Researcher: The target is a toxin from Xenorhabdus: MTRLLTKLKVKVLIFILMTFSHFSHSISDKIELIDLIGLKLSQSNGVGTIEACRKWNLNTDDIYKIFKISNKYEYNPHREFDYAPCDMEGKVSLNGEIWNFYINGGGITILKKNNDTIYLGCNSKECDPFFLFPFDDTNL

The starting minibinder is: QRAEYEALIRRARRAVAKAPPDLPPAERARVDRFVRFMDEVIARYRSGAEGESLREAFIWLELRLNALEEFLQ

In silico complex, binder last:
């Protein structure tokens, strides 16, 4: 009986923890979009390249999703991602601090505040709707 | 117009042929994603597709090819 009660208490505790984990995935991540400045073209010279970048659009919910599903890197992962000659620029508050964000069409996001830099990279299947170069190209 | 598509396909195949065989896995995956996309565009083109959908596919191919060529330099 004691071992059975212990196993039951552990299963109940695990269930409660899983329920609380689901609850803690809410808005409490303290991410707030402050300003969406918009599309910035870099060294783009071609009409086709400009047209592709102009069709790329991110709304507020897309930007929040990108921040949540991207992996954090300790370095600029420029060799691991296709990159585009366009960024979506803006400002975001992370835990009460204002950062400039630069979301590249190829999946790299850079966050800058003073001398601090955060590198994010979105390279999962969930990223495909948000970027110019989908990781899964079965729907060309 | 067809001449431009054929030139872009040749350019894309040359870029893929330059990829080192010993790339790290994440960089090899980047090249492999390009090859799959290129092959799909070529297949659509060779099947006789025409019009705006095909033009858009070649715009994306050129965009991705520019990035690949810079990466492989």
């Amino acid at each position: 009986m004691t071992r059975l009660l212990t196993k039951l208490k552990v299963k109940v505790l695990i269930f409660i923890l899983m329920t609380f984990s689901h609850f803690s995935h809410s808005i409490s991540d303290k991410i707030e979009l402050i300003d969406l400045i918009g599309l910035k073209l870099s060294q783009s010279n071609g009409v086709g390249t400009i047209e592709a970048c102009r069709k790329w659009n991110l709304n507020t919910d897309d930007i929040y999703k990108i921040f949540k599903i991207s992996n954090k890197y300790e370095y600029n992962p420029h060799r691991e991602f296709d990159y585009a000659p366009c960024d979506m620029e803006g400002k975001v508050s992370l835990n009460g601090e204002i950062w400039n964000f630069y979301i590249n069409g190829g999946g790299i996001t850079i966050l800058k505040k003073n001398n601090d830099t955060i590198y994010l990279g979105c390279n999962s299947k969930e990223c495909d709707p948000f970027f110019l170069f989908p990781f899964d190209d079965t729907n060309l | 117009q067809r001449a431009e598509y054929e030139a872009l396909i040749r350019r894309a195949r040359r870029a893929v042929a330059k990829a080192p065989p010993d790339l790290p896995p994440a960089e090899r995956a980047r090249v492999d994603r390009f090859v799959r996309f290129m092959d799909e565009v070529i297949a659509r083109y060779r099947s006789g597709a025409e019009g705006e959908s095909l033009r858009e596919a070649f715009i994306w191919l050129e965009l991705r090819l520019n990035a690949l060529e810079e990466f492989l330099q």

Modeller: Every structure and outcome here is a computed prediction, not a laboratory measurement.

Researcher: Tell me what the binder mutation F71→S does to affinity for the target.

Modeller: It raises predicted affinity, making this design the running best. In the binder's third helix, F71 rests against target R79. Serine keeps that contact, touches target H78 and adds a backbone hydrogen bond to R79. A smaller side chain may let the backbone settle closer, although binder E56 loses its salt bridge to target K55.

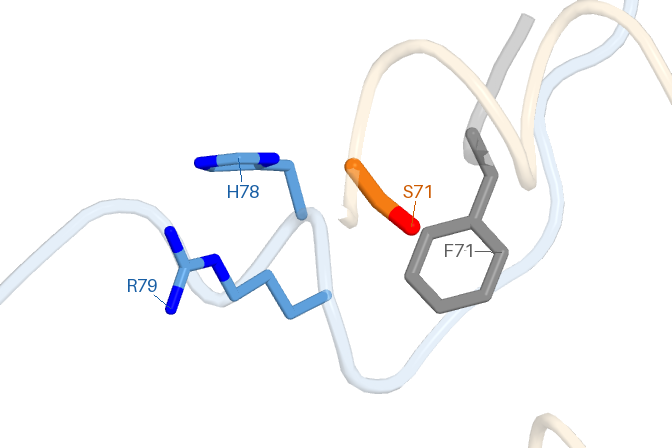
F71→S beside target H78 and R79, with the old side chain gray, the new one orange and target residues blue. Here and below, any dashes link polar atoms that lie close in one sampled model; some don't hold up in repeat predictions, and the text doesn't count them.

Researcher: Quick sanity check on R30→D: gain, loss, or wash?

Modeller: A large predicted loss, so R30 stays. From the binder's second helix, it hydrogen-bonds to the backbone of target R79 and F81 and forms a salt bridge with target D82. The aspartate design has no reliable placement. Aspartate cannot donate those hydrogen bonds, and its charge probably repels target E80 and D82.

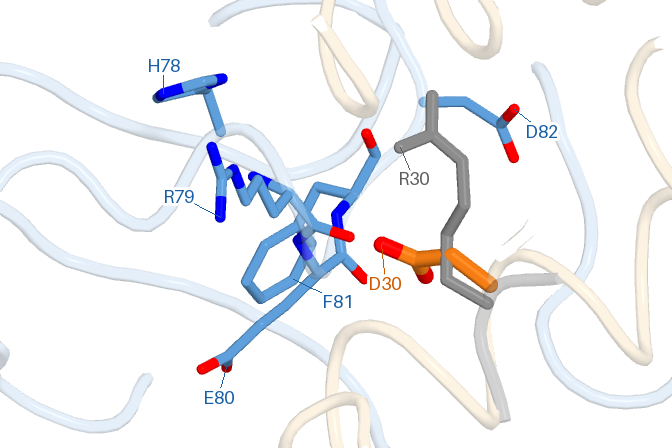
R30→D laid onto the earlier design's pose, with target H78, R79, E80, F81 and D82.

Researcher: Is A26→K a gain-of-affinity mutation?

Modeller: No, it reduces predicted affinity, and alanine remains. Both residues lie against target E80 from the second helix. Lysine might seem a natural partner for that acid, but no salt bridge appears. The contacts don't explain the decline.

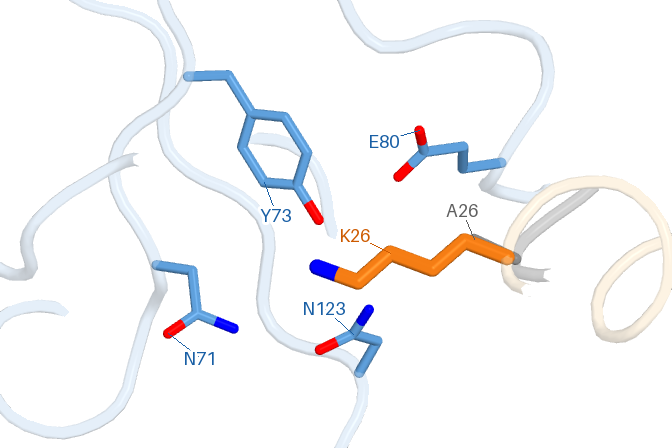
A26→K with target N71, Y73, E80 and N123.

Researcher: Is the E27→K design worth pursuing for binding?

Modeller: No, it is predicted to bind far worse. Binder E27, in the second helix, lies against target R79 and near target E80. Lysine would remove the like-charge pairing with E80 but create one with R79, and the binder no longer docks convincingly. That suggests R79 is the more important partner.

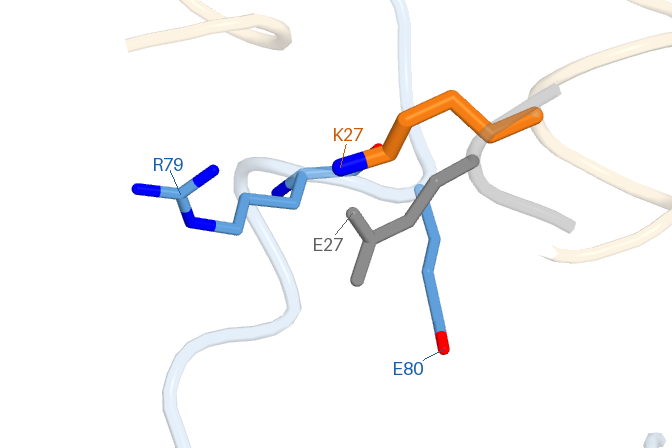
E27→K with target R79 and E80.

Researcher: Does S71→Q strengthen how the binder holds onto the target?

Modeller: No, modelled binding gets weaker, so serine is retained. Glutamine preserves the backbone hydrogen bond and packing with target R79 but loses target H78, while binder E40 comes away from target L140. As with phenylalanine, the larger side chain may fit less comfortably here.

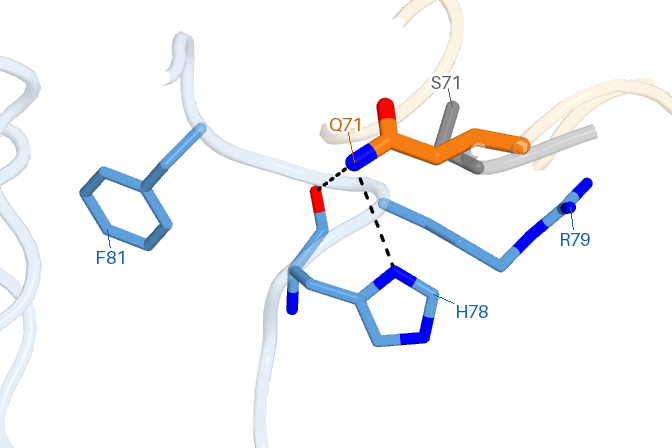
S71→Q with target H78, R79 and F81.

Researcher: What is the net effect on binding when the running best takes R64→Y?

Modeller: A large net loss is predicted, and the mutation is dropped. In the third helix, R64 forms a salt bridge with target D82 and leans on target F133. With tyrosine, the binder's placement becomes uncertain. A ring could offer packing, but probably cannot make up for the missing positive charge.

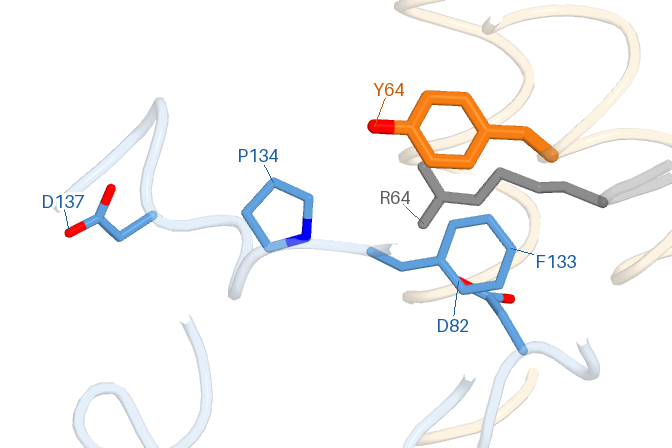
R64→Y with target D82, F133, P134 and D137.

Researcher: Tell me what E27→R does to affinity.

Modeller: It lowers computed affinity, so glutamate stays. Arginine still touches target R79, but now two positive charges sit together, and binder S71 loses its backbone hydrogen bond to that same residue. The penalty is milder than with lysine, though repulsion plausibly contributes to both.

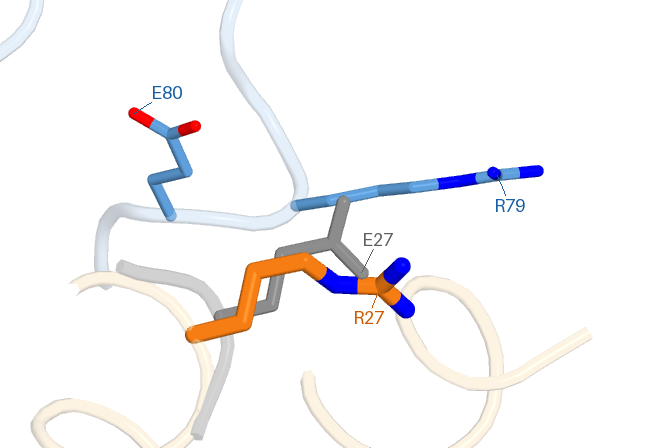
E27→R with target R79 and E80.

Researcher: Quick check on F37→V together with W60→Y: gain, loss, or wash?

Modeller: A predicted loss, and neither is kept. In the second helix, valine retains phenylalanine's contact with target L140 and adds target D137. In the third, position 60 trades target A52 and F133 for P134 and L140. The binder shifts, gaining a salt bridge from its R55 to target E51, while its R33 loses hold of target E80 and F135. The rearrangement may be the cost, but neither mutation can be blamed alone.

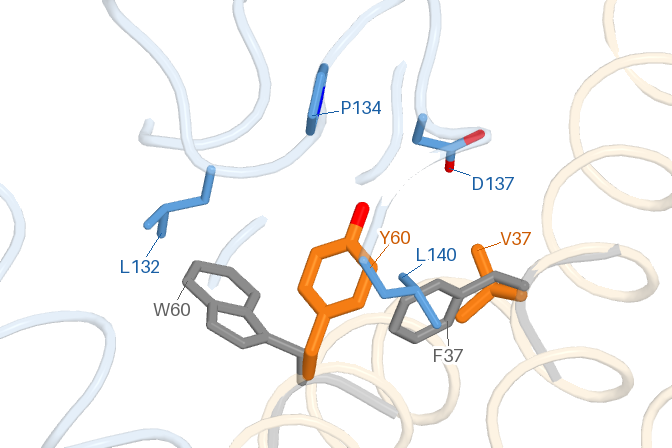
F37→V and W60→Y, with the old binder laid onto the new pose, beside target L132, P134, D137 and L140.

Researcher: Does pairing I59→N with R64→G give a gain in affinity?

Modeller: No, predicted affinity falls sharply, and the running best stands. Both sit in the third helix, where I59 only grazes target G48 and T49, while R64 engages target D82 and F133. No dependable bound arrangement emerges. Losing arginine is a likely cause, given the tyrosine result, but the asparagine's share is unknown.

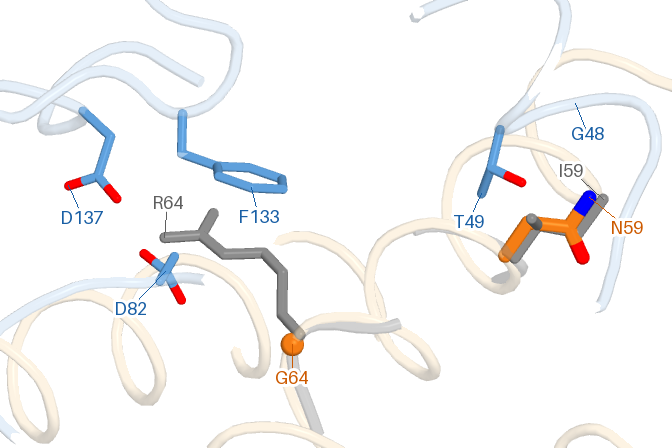
I59→N and R64→G laid onto the earlier design's pose, with target G48, T49, D82, F133 and D137.

Researcher: Is E27→D worth pursuing for binding?

Modeller: No, it is expected to bind far worse. Glutamate reaches target R79, whereas aspartate leaves the binder without a trustworthy placement. The charge is the same but the side chain is one carbon shorter, so this position appears to need reach as well as negative charge.

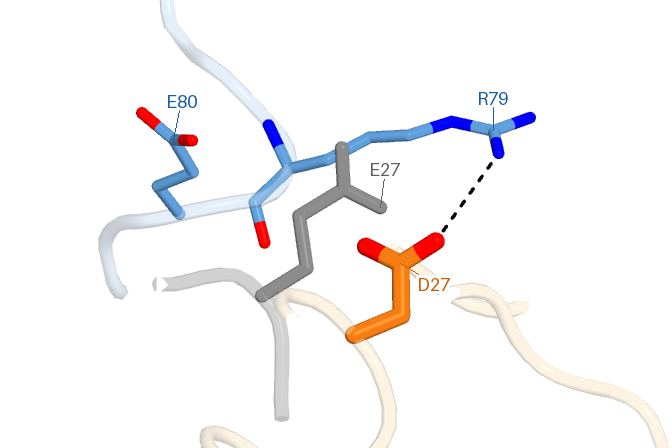
E27→D with target R79 and E80.

Researcher: Does W60→F strengthen the binder's hold?

Modeller: Yes, it strengthens predicted binding and joins S71 in the running best. Tryptophan contacts target A52 and F133, while phenylalanine sits mainly against A52. Elsewhere, binder E56 regains its salt bridge to target K55, and binder A67 meets target D82. The smaller, wholly nonpolar ring may let the third helix seat better.

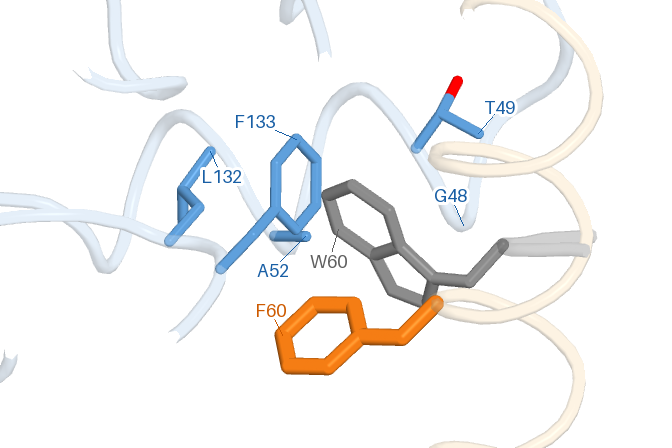
W60→F with target G48, T49, A52, L132 and F133.

Researcher: What is the net effect of adding E40→A and R44→K to the running best?

Modeller: A net gain in modelled binding, and both carry forward. These second-helix positions face target L140. Alanine packs against it as glutamate does, and lysine, like arginine, only brushes it. Binder V41 now reaches L140 too, though binder R36 loses a salt bridge to target D137. Removing an acid beside a leucine may help, but the two mutations aren't tested separately.

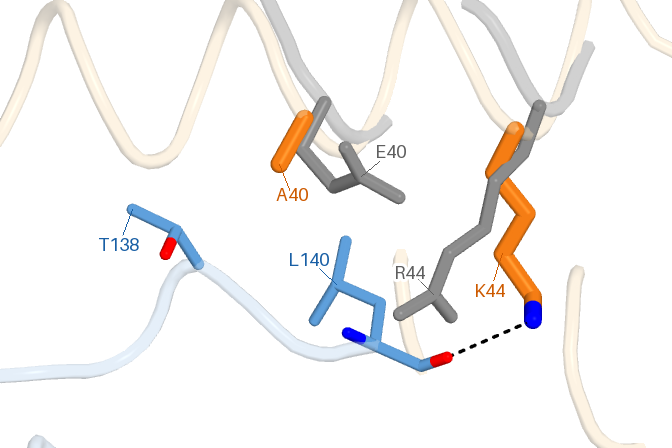
E40→A and R44→K with target T138 and L140.

Researcher: Tell me what R33→I does to affinity for the target.

Modeller: It lowers predicted affinity greatly, so arginine remains. From the second helix, R33 lies against target F135 and hydrogen-bonds to the backbone of target E80. Isoleucine keeps only the packing, and binder R30 also loses its hydrogen bond to target F81. Arginine's polar tip seems to help secure this stretch of target backbone.

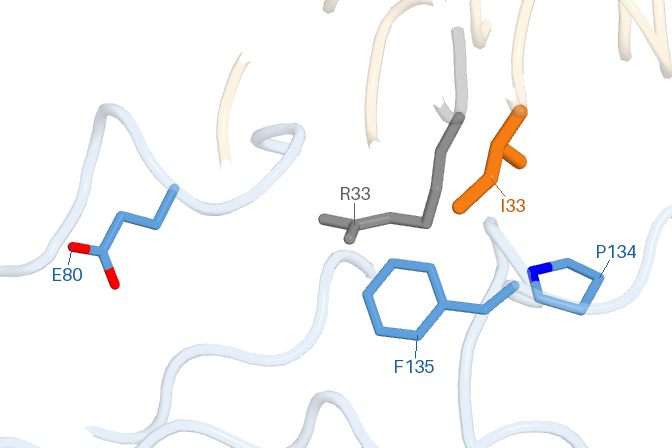
R33→I with target E80, P134 and F135.

Researcher: Quick sanity check on A67→F: gain, loss, or wash?

Modeller: A computed loss, so it isn't adopted. A67, in the third helix, sits against target D82 and Y83. Phenylalanine also reaches target H78, but binder R30 loses its salt bridge to D82, and binder R64 stops packing against that aspartate. The ring may crowd interactions worth more than the one it adds.

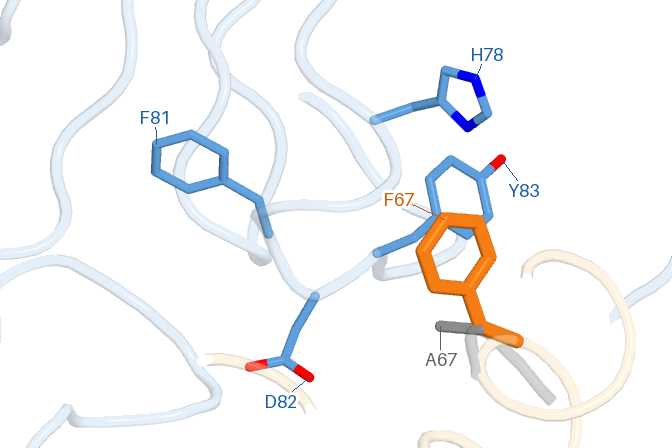
A67→F with target H78, F81, D82 and Y83.

Researcher: Is R64→H a gain-of-affinity mutation?

Modeller: No, it sharply reduces expected affinity. In the running best, R64 forms salt bridges with target D82 and D137 while resting on target F133. Histidine yields no credible docking. Being shorter and mostly uncharged at neutral pH, it probably cannot link those acids, so arginine stays.

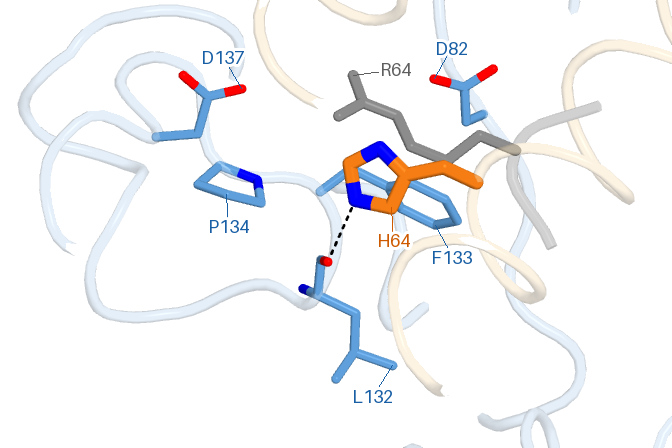
R64→H with target D82, L132, F133, P134 and D137.

Researcher: Is the A67→G design worth pursuing for binding?

Modeller: Yes, it is predicted to bind better and becomes the running best. Alanine presses against target D82 and Y83, whereas glycine only skims Y83. Less contact doesn't itself explain a gain, and glycine usually costs helix stability. Taken with the phenylalanine result, though, it suggests that leaving room near D82 helps.

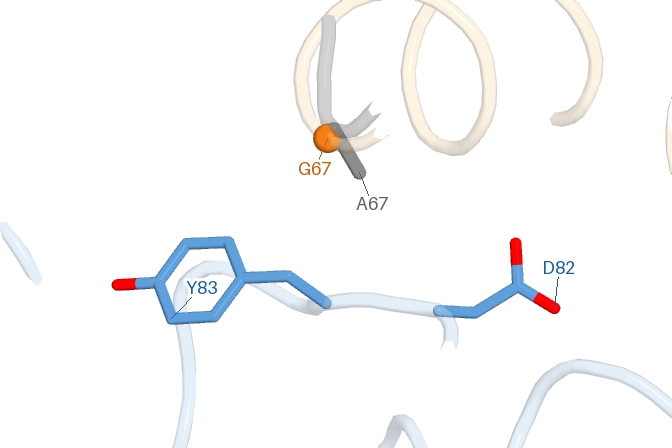
A67→G with target D82 and Y83.

Researcher: Does F37→R strengthen how the binder holds onto the target?

Modeller: No, predicted binding gets much weaker, and F37 is retained. Its ring lies against target D137 and L140. Arginine makes a salt bridge with D137 but gives up L140. Binder A40 also loses target T138 and L140, and binder R30 loses its hydrogen bond to target R79. The new charge pair apparently cannot replace the nonpolar packing.

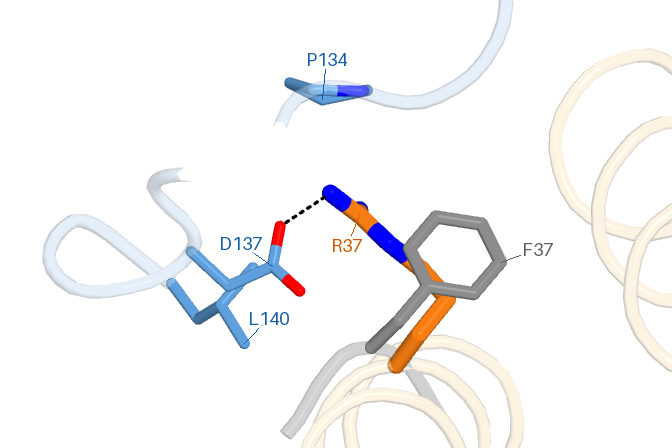
F37→R with target P134, D137 and L140.

Researcher: What is the net effect on binding when the running best is altered by E56→D?

Modeller: Essentially no net effect is predicted, so the running best is unchanged. E56, in the third helix, forms a salt bridge with target K55, while the shorter aspartate finds no lasting partner. Binder K44 also loses the packing and hydrogen bond it has with target L140 in the running best. These contacts may contribute little.

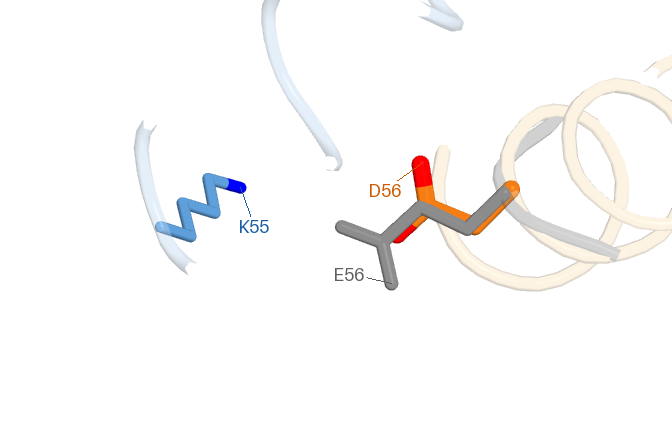
E56→D with target K55.

Researcher: Tell me what F37→G does to affinity.

Modeller: It lowers modelled affinity and is set aside. Glycine scarcely reaches target D137 and L140, which the ring covers. Binder A40 loses target T138, binder V41 loses target L140, and binder K44 loses its hydrogen bond to the L140 backbone. Phenylalanine seems to support this whole patch.

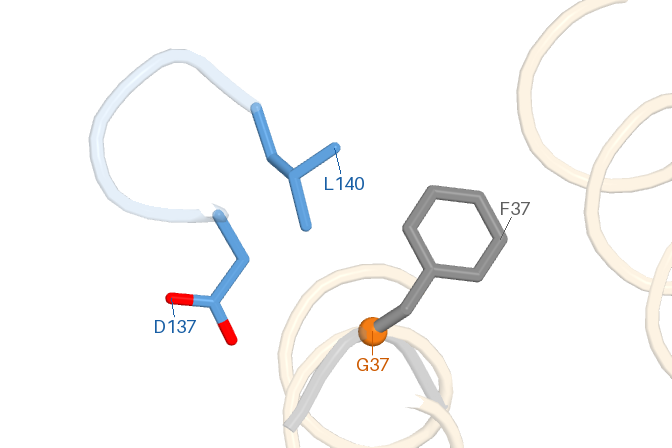
F37→G with target D137 and L140.

Researcher: Which design is best overall?

Modeller: The one combining E40→A, R44→K, W60→F, A67→G and F71→S, which is predicted to bind far better than the start, with a confidently modelled interface: QRAEYEALIRRARRAVAKAPPDLPPAERARVDRFVRFMDAVIAKYRSGAEGESLREAFIFLELRLNGLEESLQ

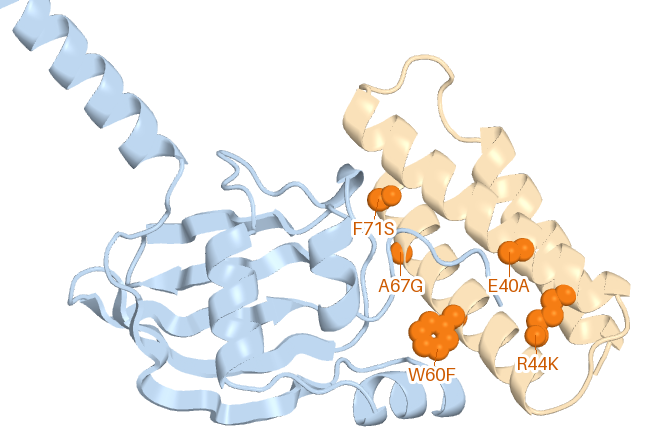
The final complex, with the target pale blue, the binder pale orange and side chains that differ from the start as orange spheres.

Researcher: What does this target want from a binder?

Modeller: The predictions favor arginines at binder positions 30, 33 and 64. The first two hydrogen-bond to the target backbone from R79 to F81, and the third pairs with target D82 and D137. They also favor glutamate at 27, with the charge and length to meet target R79.

For packing, they favor phenylalanine at 37 against target L140, accompanied by binder V41 and the jointly introduced A40 and K44. Phenylalanine also suits 60, where in the final design it meets target A52, L132 and F133. Binder I59 and L63 add packing around target T49, though neither is varied alone. Small residues do best at 67 and 71, glycine and serine respectively, while 56 tolerates either acid.

The predictions argue against replacing those arginines, shortening or reversing the charge of the side chain at 27, placing lysine at 26, losing the ring at 37, or adding bulk at 67 or 71.